Mutating a nanobody against a CSD domain-containing protein

The target was a CSD domain-containing protein from Actinomycetes: MPTGKVKWYDADKGFGFLTRDDGGEVFVHSSALPGGAAALKPGQRVEFGVAEGRRGQQALSVRVLETLPSVEKTVAKQRRKKPEDMVVITEDLIKLLDVVSNTYRRGKHPAPAEAKKIATVLRAVADDLAAP

The starting binder was a nanobody, numbered sequentially along its chain: QLQLVESGGGLVQAGGSLRLSCTASGSTRLMGWFRQGPGKEREFVASIFTSSGAIYYVDSVKGRFTISRDNAKNTLYLQMNSLKSEDTAVYYCAAIASDSEDGEEHWGKGTRVTVSS

Predicted starting complex, target first:
Amino acid sequence: MPTGKVKWYDADKGFGFLTRDDGGEVFVHSSALPGGAAALKPGQRVEFGVAEGRRGQQALSVRVLETLPSVEKTVAKQRRKKPEDMVVITEDLIKLLDVVSNTYRRGKHPAPAEAKKIATVLRAVADDLAAP
Amino acid sequence: QLQLVESGGGLVQAGGSLRLSCTASGSTRLMGWFRQGPGKEREFVASIFTSSGAIYYVDSVKGRFTISRDNAKNTLYLQMNSLKSEDTAVYYCAAIASDSEDGEEHWGKGTRVTVSS
Repeated sequence: MPTGKVKWYDADKGFGFLTRDDGGEVFVHSSALPGGAAALKPGQRVEFGVAEGRRGQQALSVRVLETLPSVEKTVAKQRRKKPEDMVVITEDLIKLLDVVSNTYRRGKHPAPAEAKKIATVLRAVADDLAAP
Repeated sequence: QLQLVESGGGLVQAGGSLRLSCTASGSTRLMGWFRQGPGKEREFVASIFTSSGAIYYVDSVKGRFTISRDNAKNTLYLQMNSLKSEDTAVYYCAAIASDSEDGEEHWGKGTRVTVSS
């Protein structure tokens, strides 16, 4: 499949252009992008199919070739929270964990749904702490 | 004793939307939604901490469900979009009172959501 780089992409208008490694430009519509409403950024490396349309070559089934594209997007979405916000978040976490500790001290496990809630909170706070 | 009253459940076609409400009789420090489908165990859906406003979702509802709170009305909301048949369940509001030392969760009676194909 052809490869190239994103020249530009307008997420509001839902289209853009790719530059092929072998030369030339290819139109890309948002419908050719992977699910989850991913947006393309200038300079991203991509692999795509090419079809002939009425207005020239059009990209199909675009896939981003960056080593860790989903990880990079995840890290970018997890912006570092301000210290004052983290104070409140961590104080709430301390209270939540105190309840968990008391449950175990009484010889019990949290119910499965409660355990899932606590685990969800813990994982999210871990990501906040590790944010770049 | 903290009391919770849910509303907003109903029958909806797949792809549709519903908004659930839960009004608390007193101040809370943590509120959330759980659900129990037919023949299934109760499962966590989403929660919100009152002080920080921090919000947490189980992965299966991220991007489709939005939890929010109106502090003036002591009311918790769950906006459910792009509903699927697997979202069919009784939805329970749960909360921890602001002054709770033991972290006891209080539960509403639930509101039924049925998603038809």

All structures and binding outcomes described here were predicted by computation, and none was measured in an experiment.

Step 1. The prediction suggested that S47M/S51G/Y56F left affinity for the target far lower than that of the starting design, which remained the incumbent. Binder Tyr56 had rested against target Val121 and Ala124, while the two serines only grazed the target. The variant could not be placed reliably, so its contacts were unknown, and no single mutation could be blamed.

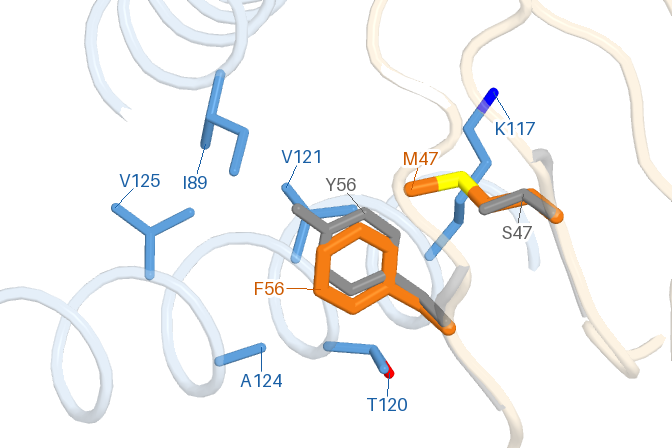
Y56F and S47M on the earlier design's pose near target Lys117, Val121 and Ala124, with old side chains gray, new ones orange and target residues blue. The close-ups each come from a single predicted structure, whose polar contacts are dashed; some don't hold up in repeat predictions, and the text doesn't count them.

Step 2. F49K was expected to weaken binding greatly. Binder Phe49 had lain against target Asp92 and Val121, and with lysine there, no dependable complex emerged. A positive charge beside an aspartate can look attractive, but it probably could not make up for losing a broad nonpolar ring against the valine.

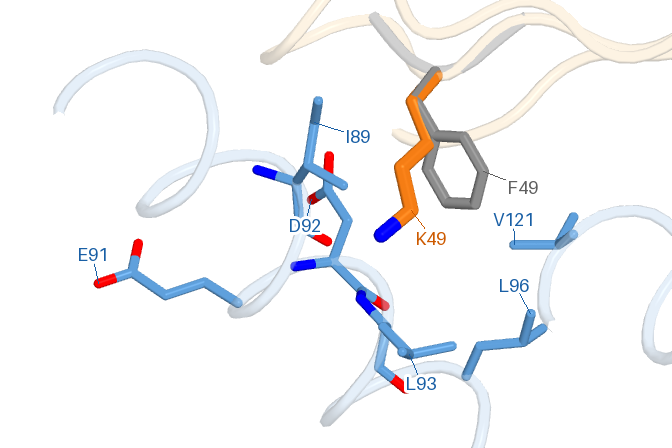
F49K overlaid on the earlier pose, with target Asp92, Leu96 and Val121.

Step 3. In the L30Y/F49H/Y56V variant, the predicted interaction with the target was severely weakened. Binder Leu30, which had only brushed target Leu96 and Lys117, grew larger, while the two aromatic residues covering target Val121 became smaller. No convincing binding mode remained. Uncovering that valine was a plausible cause, though the three mutations were not separated.

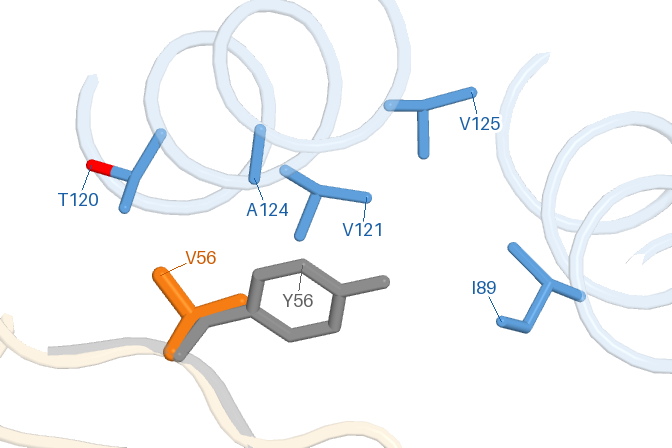
Y56V overlaid on the earlier pose, with target Val121, Ala124 and Val125.

Step 4. With F49R in place, the target was predicted to be engaged far worse than by the incumbent, and the binder had no trustworthy position on it. Arginine ends in a flat group, as phenylalanine does, but that group is charged and costly to remove from water. Like the lysine result, this suggested that the site beside target Val121 needed a nonpolar occupant.

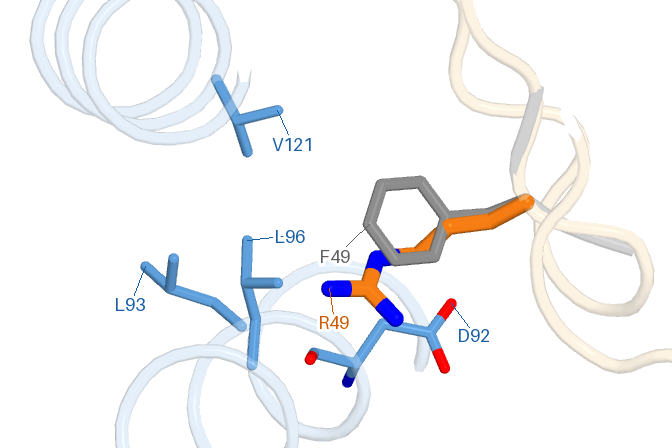
F49R overlaid on the earlier pose, with target Asp92, Leu93, Leu96 and Val121.

Step 5. F49I, applied to the incumbent, yielded a far looser predicted binder, again without a reliable complex. Isoleucine is nonpolar, so hydrophobicity alone was evidently insufficient. It is shorter than phenylalanine and branches near the backbone, and the ring's reach and flat shape were probably needed to span target Asp92 and Val121.

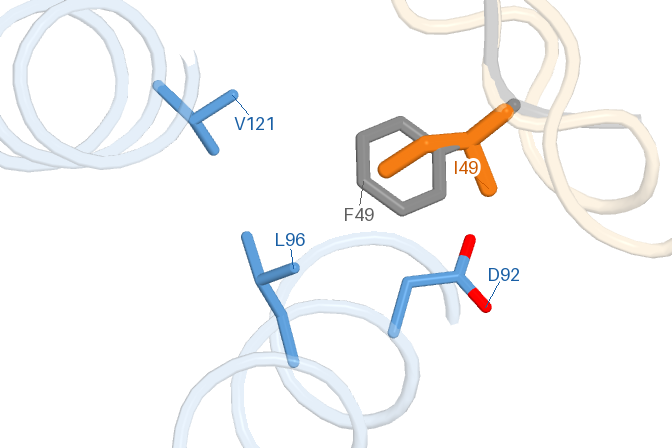
F49I overlaid on the earlier pose, with target Asp92, Leu96 and Val121.

Step 6. Had S52I been adopted, the target would have been held much more weakly, according to the prediction. Binder Ser52 had sat against target Val88 and hydrogen-bonded to Asp92. Isoleucine removed the hydroxyl and added branched bulk. Crowding was a reasonable guess, but the variant's placement was too uncertain to check it.

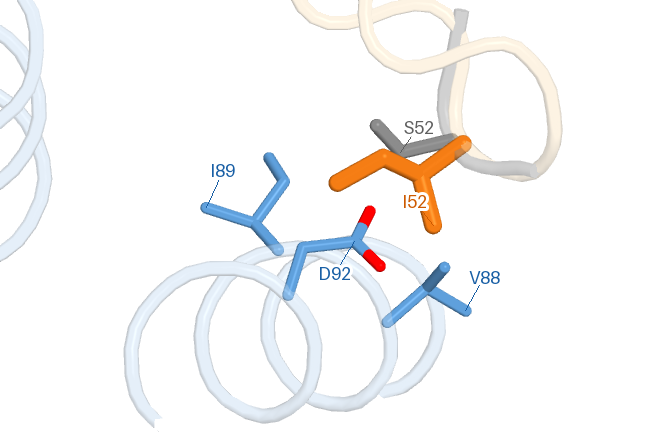
S52I overlaid on the earlier pose, with target Val88, Ile89 and Asp92.

Step 7. It seemed from the model that D102W left affinity far lower, so the starting design was still the incumbent. Binder Asp102 had made only glancing contact with target Val99, yet the tryptophan variant gave no credible complex. The contacts did not explain so large a loss. A residue that hardly meets the target is not necessarily free to change.

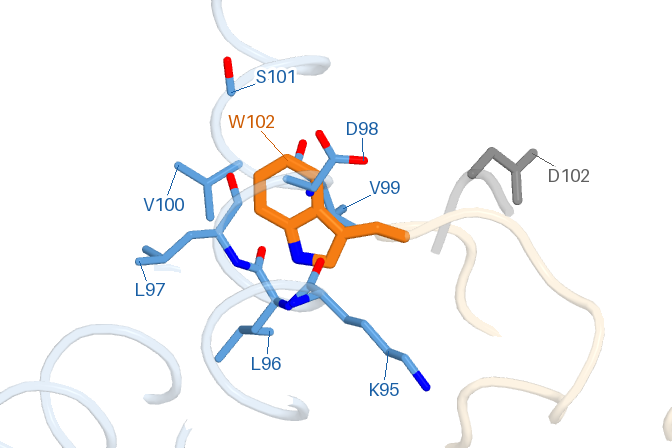
D102W overlaid on the earlier pose, with target Lys95, Leu96 and Val99.

Step 8. S51R was expected to improve binding, and the variant became the incumbent. Binder Ser51 had scarcely reached target Val88 and Asp92. The longer arginine lay along Val88 and formed a salt bridge with target Glu91, so its hydrocarbon stem and charged tip probably both found suitable partners. Nearby, binder Ala54 gained contact with target Ile89, while binder Ser52 lost its hydrogen bond to Asp92, which was apparently dispensable in this setting.

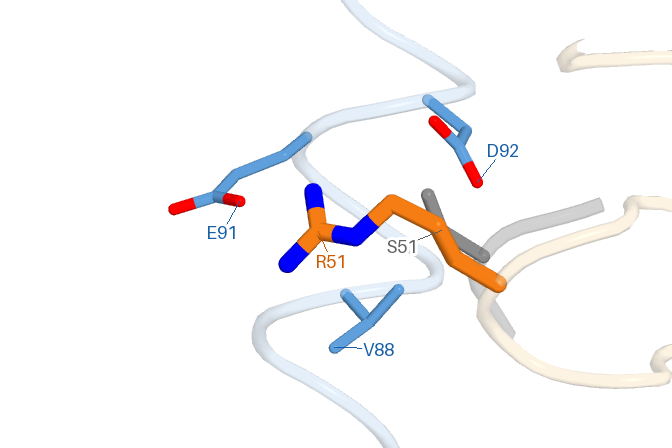
S51R with target Val88, Glu91 and Asp92.

Step 9. In the S47Y variant, the modelled interaction was strengthened, and this mutation joined S51R in the incumbent. Where binder Ser47 had only skimmed target Lys117, tyrosine packed against both Lys117 and Leu96. Binder Arg29 and Leu30 also settled against target Asp92, the arginine forming a salt bridge. The gain may have come from filling underused space, since lysine's long hydrocarbon stem offers a packing surface despite its charged end.

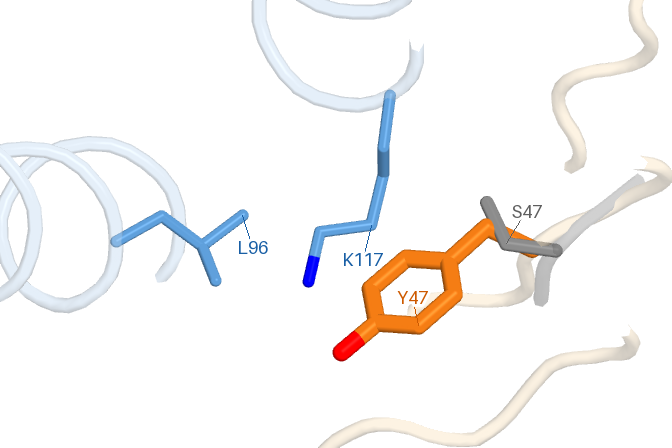
S47Y with target Leu96 and Lys117.

Step 10. With R29F in place, the target was engaged far worse than by the incumbent, as computed. Phenylalanine kept binder Arg29's contacts with target Asp92 and Lys95 and removed a positive charge near the lysine, but gave up the salt bridge to Asp92. Binder Leu30 also came away from target Asp92 and Leu96, and binder Phe44 from target Lys116. In this background, those losses together apparently outweighed the return of binder Ser52's hydrogen bond.

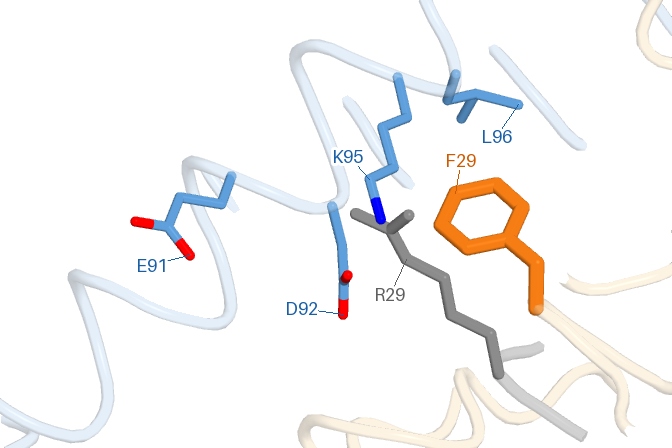
R29F with target Asp92, Lys95 and Leu96.

Step 11. A54F, introduced into the incumbent, gave a much looser binder in the prediction. The ring retained binder Ala54's contact with target Ile89 and also reached Lys81 and Asp85, while binder Phe34 gained target Lys117. However, binder Arg29 and Leu30 stopped packing against target Asp92, and binder Ser100 lost a backbone hydrogen bond with target Lys95. The added bulk may have bought local contact at the expense of the overall fit.

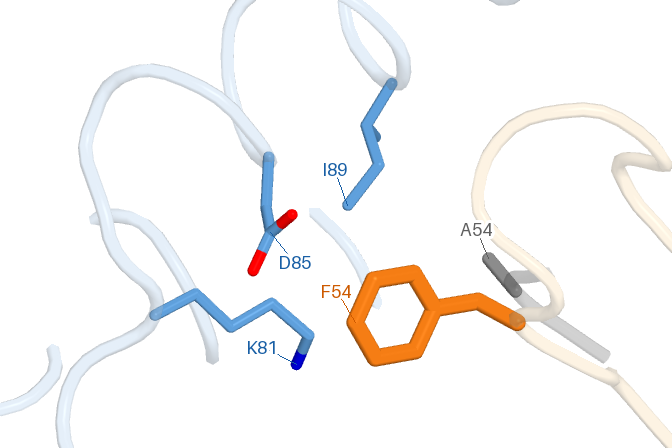
A54F with target Lys81, Asp85 and Ile89.

Step 12. Adopting L30I would have meant a far weaker predicted hold on the target. Binder Leu30 had touched target Asp92 and Leu96, whereas isoleucine kept only Leu96. Binder Tyr47 gained a hydrogen bond to target Lys117, but binder Arg29 and Phe49 lost their packing against target Lys95 and Val121, respectively. Leucine and isoleucine are isomers, so moving the branch toward the backbone was presumably enough to unsettle other side chains.

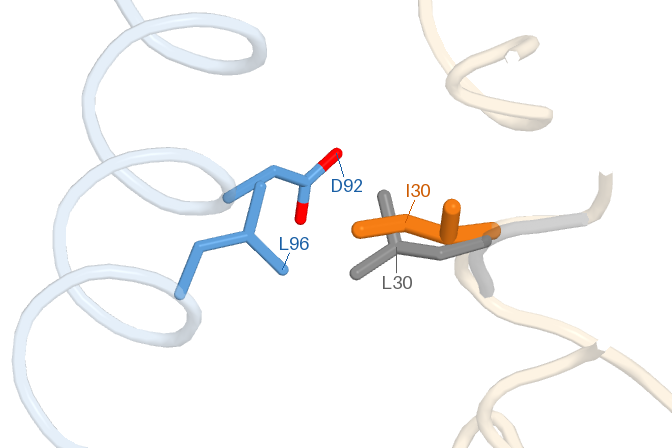
L30I with target Asp92 and Leu96.

Step 13. Y47I appeared to leave predicted affinity about where it was, and the incumbent kept its tyrosine. Isoleucine still packed against target Lys117 but no longer against Leu96. Binder Arg29 and Leu30 lost their contacts with target Asp92, including the salt bridge, and binder Arg51 came near the like-charged target Lys95. Tolerance of all this suggested that covering Lys117 was the main job of position 47, and that it required no aromatic ring.

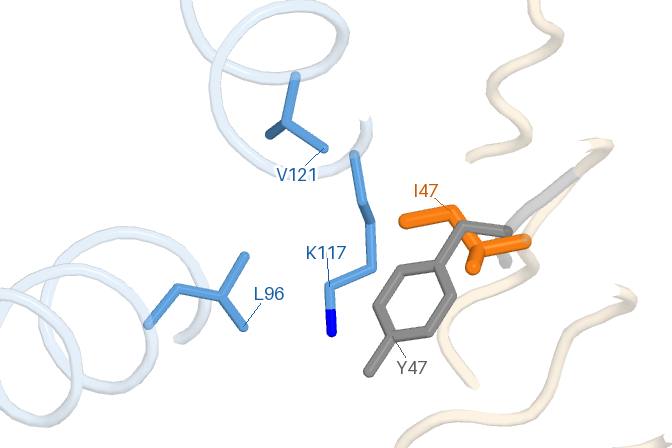
Y47I with target Leu96, Lys117 and Val121.

Step 14. L30K/E101M/E105R was expected to weaken binding drastically. In the incumbent, Leu30 had packed against target Asp92 and Leu96, Glu101 had shared a backbone hydrogen bond with target Lys95, and Glu105 had formed a salt bridge with target Lys117 while lying near target Glu114. Reversing the charge at 105 could have suited Glu114 but repelled Lys117, and the new lysine brought charge toward a nonpolar surface. With no reliable complex, the individual effects stayed unresolved.

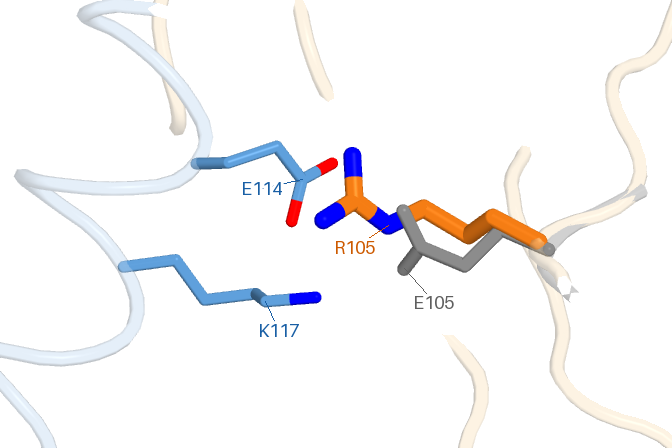
E105R overlaid on the earlier pose, with target Glu114 and Lys117.

Step 15. In the R51K/A54Y/E105Y variant, the computed interaction was greatly weakened, and no well-defined binding mode was found. Binder Arg51 had formed salt bridges with both target Glu91 and Asp92 in the incumbent, which lysine's smaller tip might not manage. The tyrosines added bulk at binder position 54, where phenylalanine had fared badly, and removed the charge that paired with target Lys117. Any of these could have contributed.

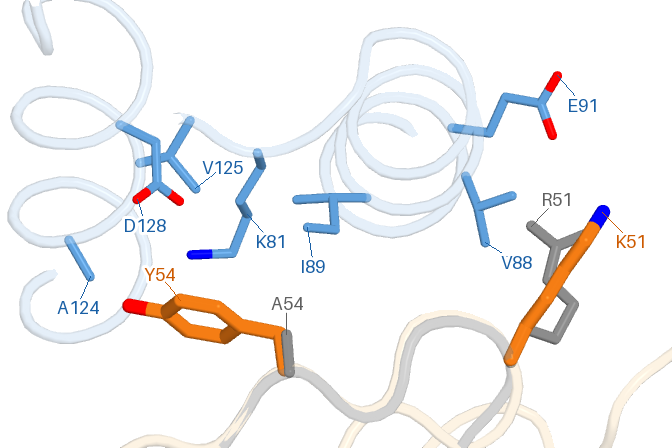
A54Y and R51K overlaid on the earlier pose, with target Val88, Ile89 and Glu91.

Step 16. With R51S in place, predicted engagement of the target was far poorer than the incumbent's. The restored serine hardly reached target Val88 and could not replace the salt bridges to Glu91 and Asp92. Binder Phe49 also left target Val121, and binder Ser100 and Glu101 lost their backbone hydrogen bonds with target Lys95. The arginine thus seemed to steady the interface well beyond its own contacts.

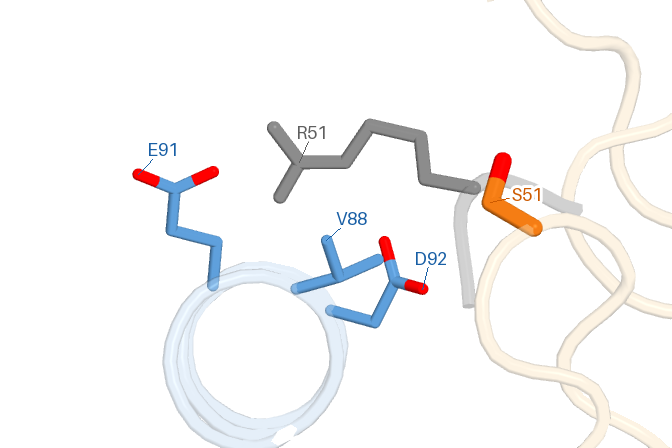
R51S with target Val88, Glu91 and Asp92.

Step 17. R29F/Y47T/E104K, applied to the incumbent, yielded a tighter predicted binder, and all three mutations were carried forward. Binder Phe29 lacked the arginine's salt bridge but touched target Leu96 as well as Asp92 and Lys95. Binder Thr47 kept target Lys117 and gave up Leu96, while binder residue 104 made no lasting target contact before or after. Elsewhere in the binder, Ser52 gained side-chain and backbone hydrogen bonds with target Asp92 and Phe34 reached target Lys117, although Leu30 left Asp92 and Leu96 and Phe49 left target Ile89. R29F alone had been strongly unfavorable, so context mattered. Perhaps the smaller threonine let the ring reach Leu96, but no one mutation could be credited.

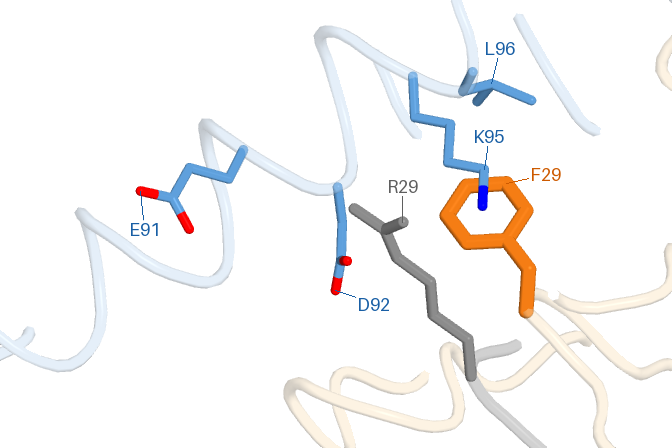
R29F with target Glu91, Asp92, Lys95 and Leu96.

Step 18. Had F29I/S98G/G103T been adopted, the model indicated, the target would have been held more weakly, so the incumbent stood. Binder Ile29 kept only target Lys95, and binder Gly98 lacked the serine's backbone hydrogen bond with that lysine. Binder Thr103, replacing a glycine that had grazed target Val99, packed against target Val99, Val100 and Ile118 and hydrogen-bonded to the target's own Thr103. Among other shifts, binder Arg51 gained a salt bridge to target Asp92 and binder Phe44 left target Lys116. The losses may have outweighed the new contacts, though the mutations were not tested separately.

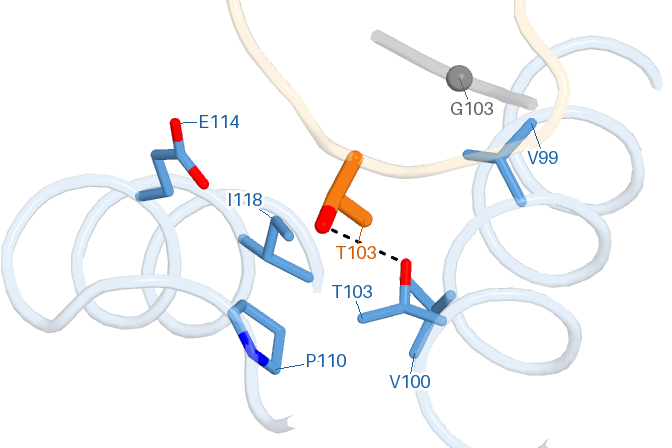
G103T, with the earlier binder laid onto the new pose, beside target Val99, Val100, Thr103 and Ile118.

The best design overall came from step 17. It differed from the start by R29F/S47T/S51R/E104K and was predicted to bind far better. Its sequence was: QLQLVESGGGLVQAGGSLRLSCTASGSTFLMGWFRQGPGKEREFVATIFTRSGAIYYVDSVKGRFTISRDNAKNTLYLQMNSLKSEDTAVYYCAAIASDSEDGKEHWGKGTRVTVSS

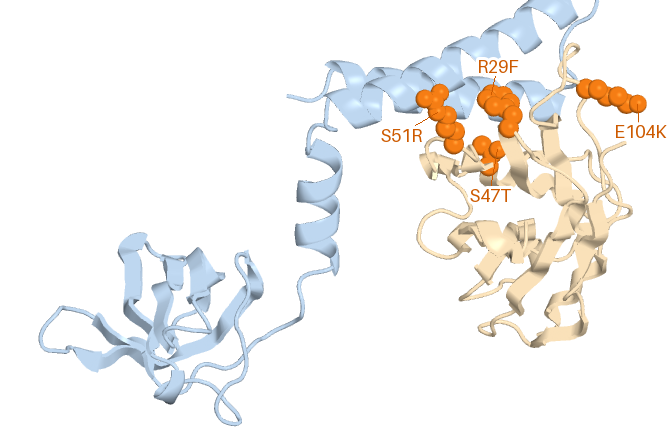
The whole final complex, with the target pale blue, the binder pale orange and the side chains that differ from the start as orange spheres.

Taken together, the predictions favored a binder that covered the nonpolar parts of the target's helices and paired with the charges around them. In the best design, binder Phe49 lay against target Asp92, Leu96 and Val121, and no replacement tried there was tolerated. Other binder aromatics extended the cover: Tyr56 on target Val121 and Ala124, Phe34 on target Ala113 and Lys117, and Phe44 on target Lys116, Lys117 and Thr120, although none was tested alone. Position 47 did best with a side chain that packed against target Lys117, as tyrosine, isoleucine and threonine all did. Phenylalanine at 29 was favored only in the company of Thr47 and Lys104.

Among the binder's polar residues, the predictions favored a long, positive arginine at 51 to reach target Glu91 and a small serine at 52 beside target Asp92. The best design also kept Ser98's backbone hydrogen bond with target Lys95 and Glu105's salt bridge with target Lys117. The predictions disfavored positive charge or isoleucine at binder position 49, the bulky replacements tried at 52, 54 and 102, and isoleucine at 30. They also argued against judging a mutation by its own new contacts, since several variants gained some and still fit worse overall.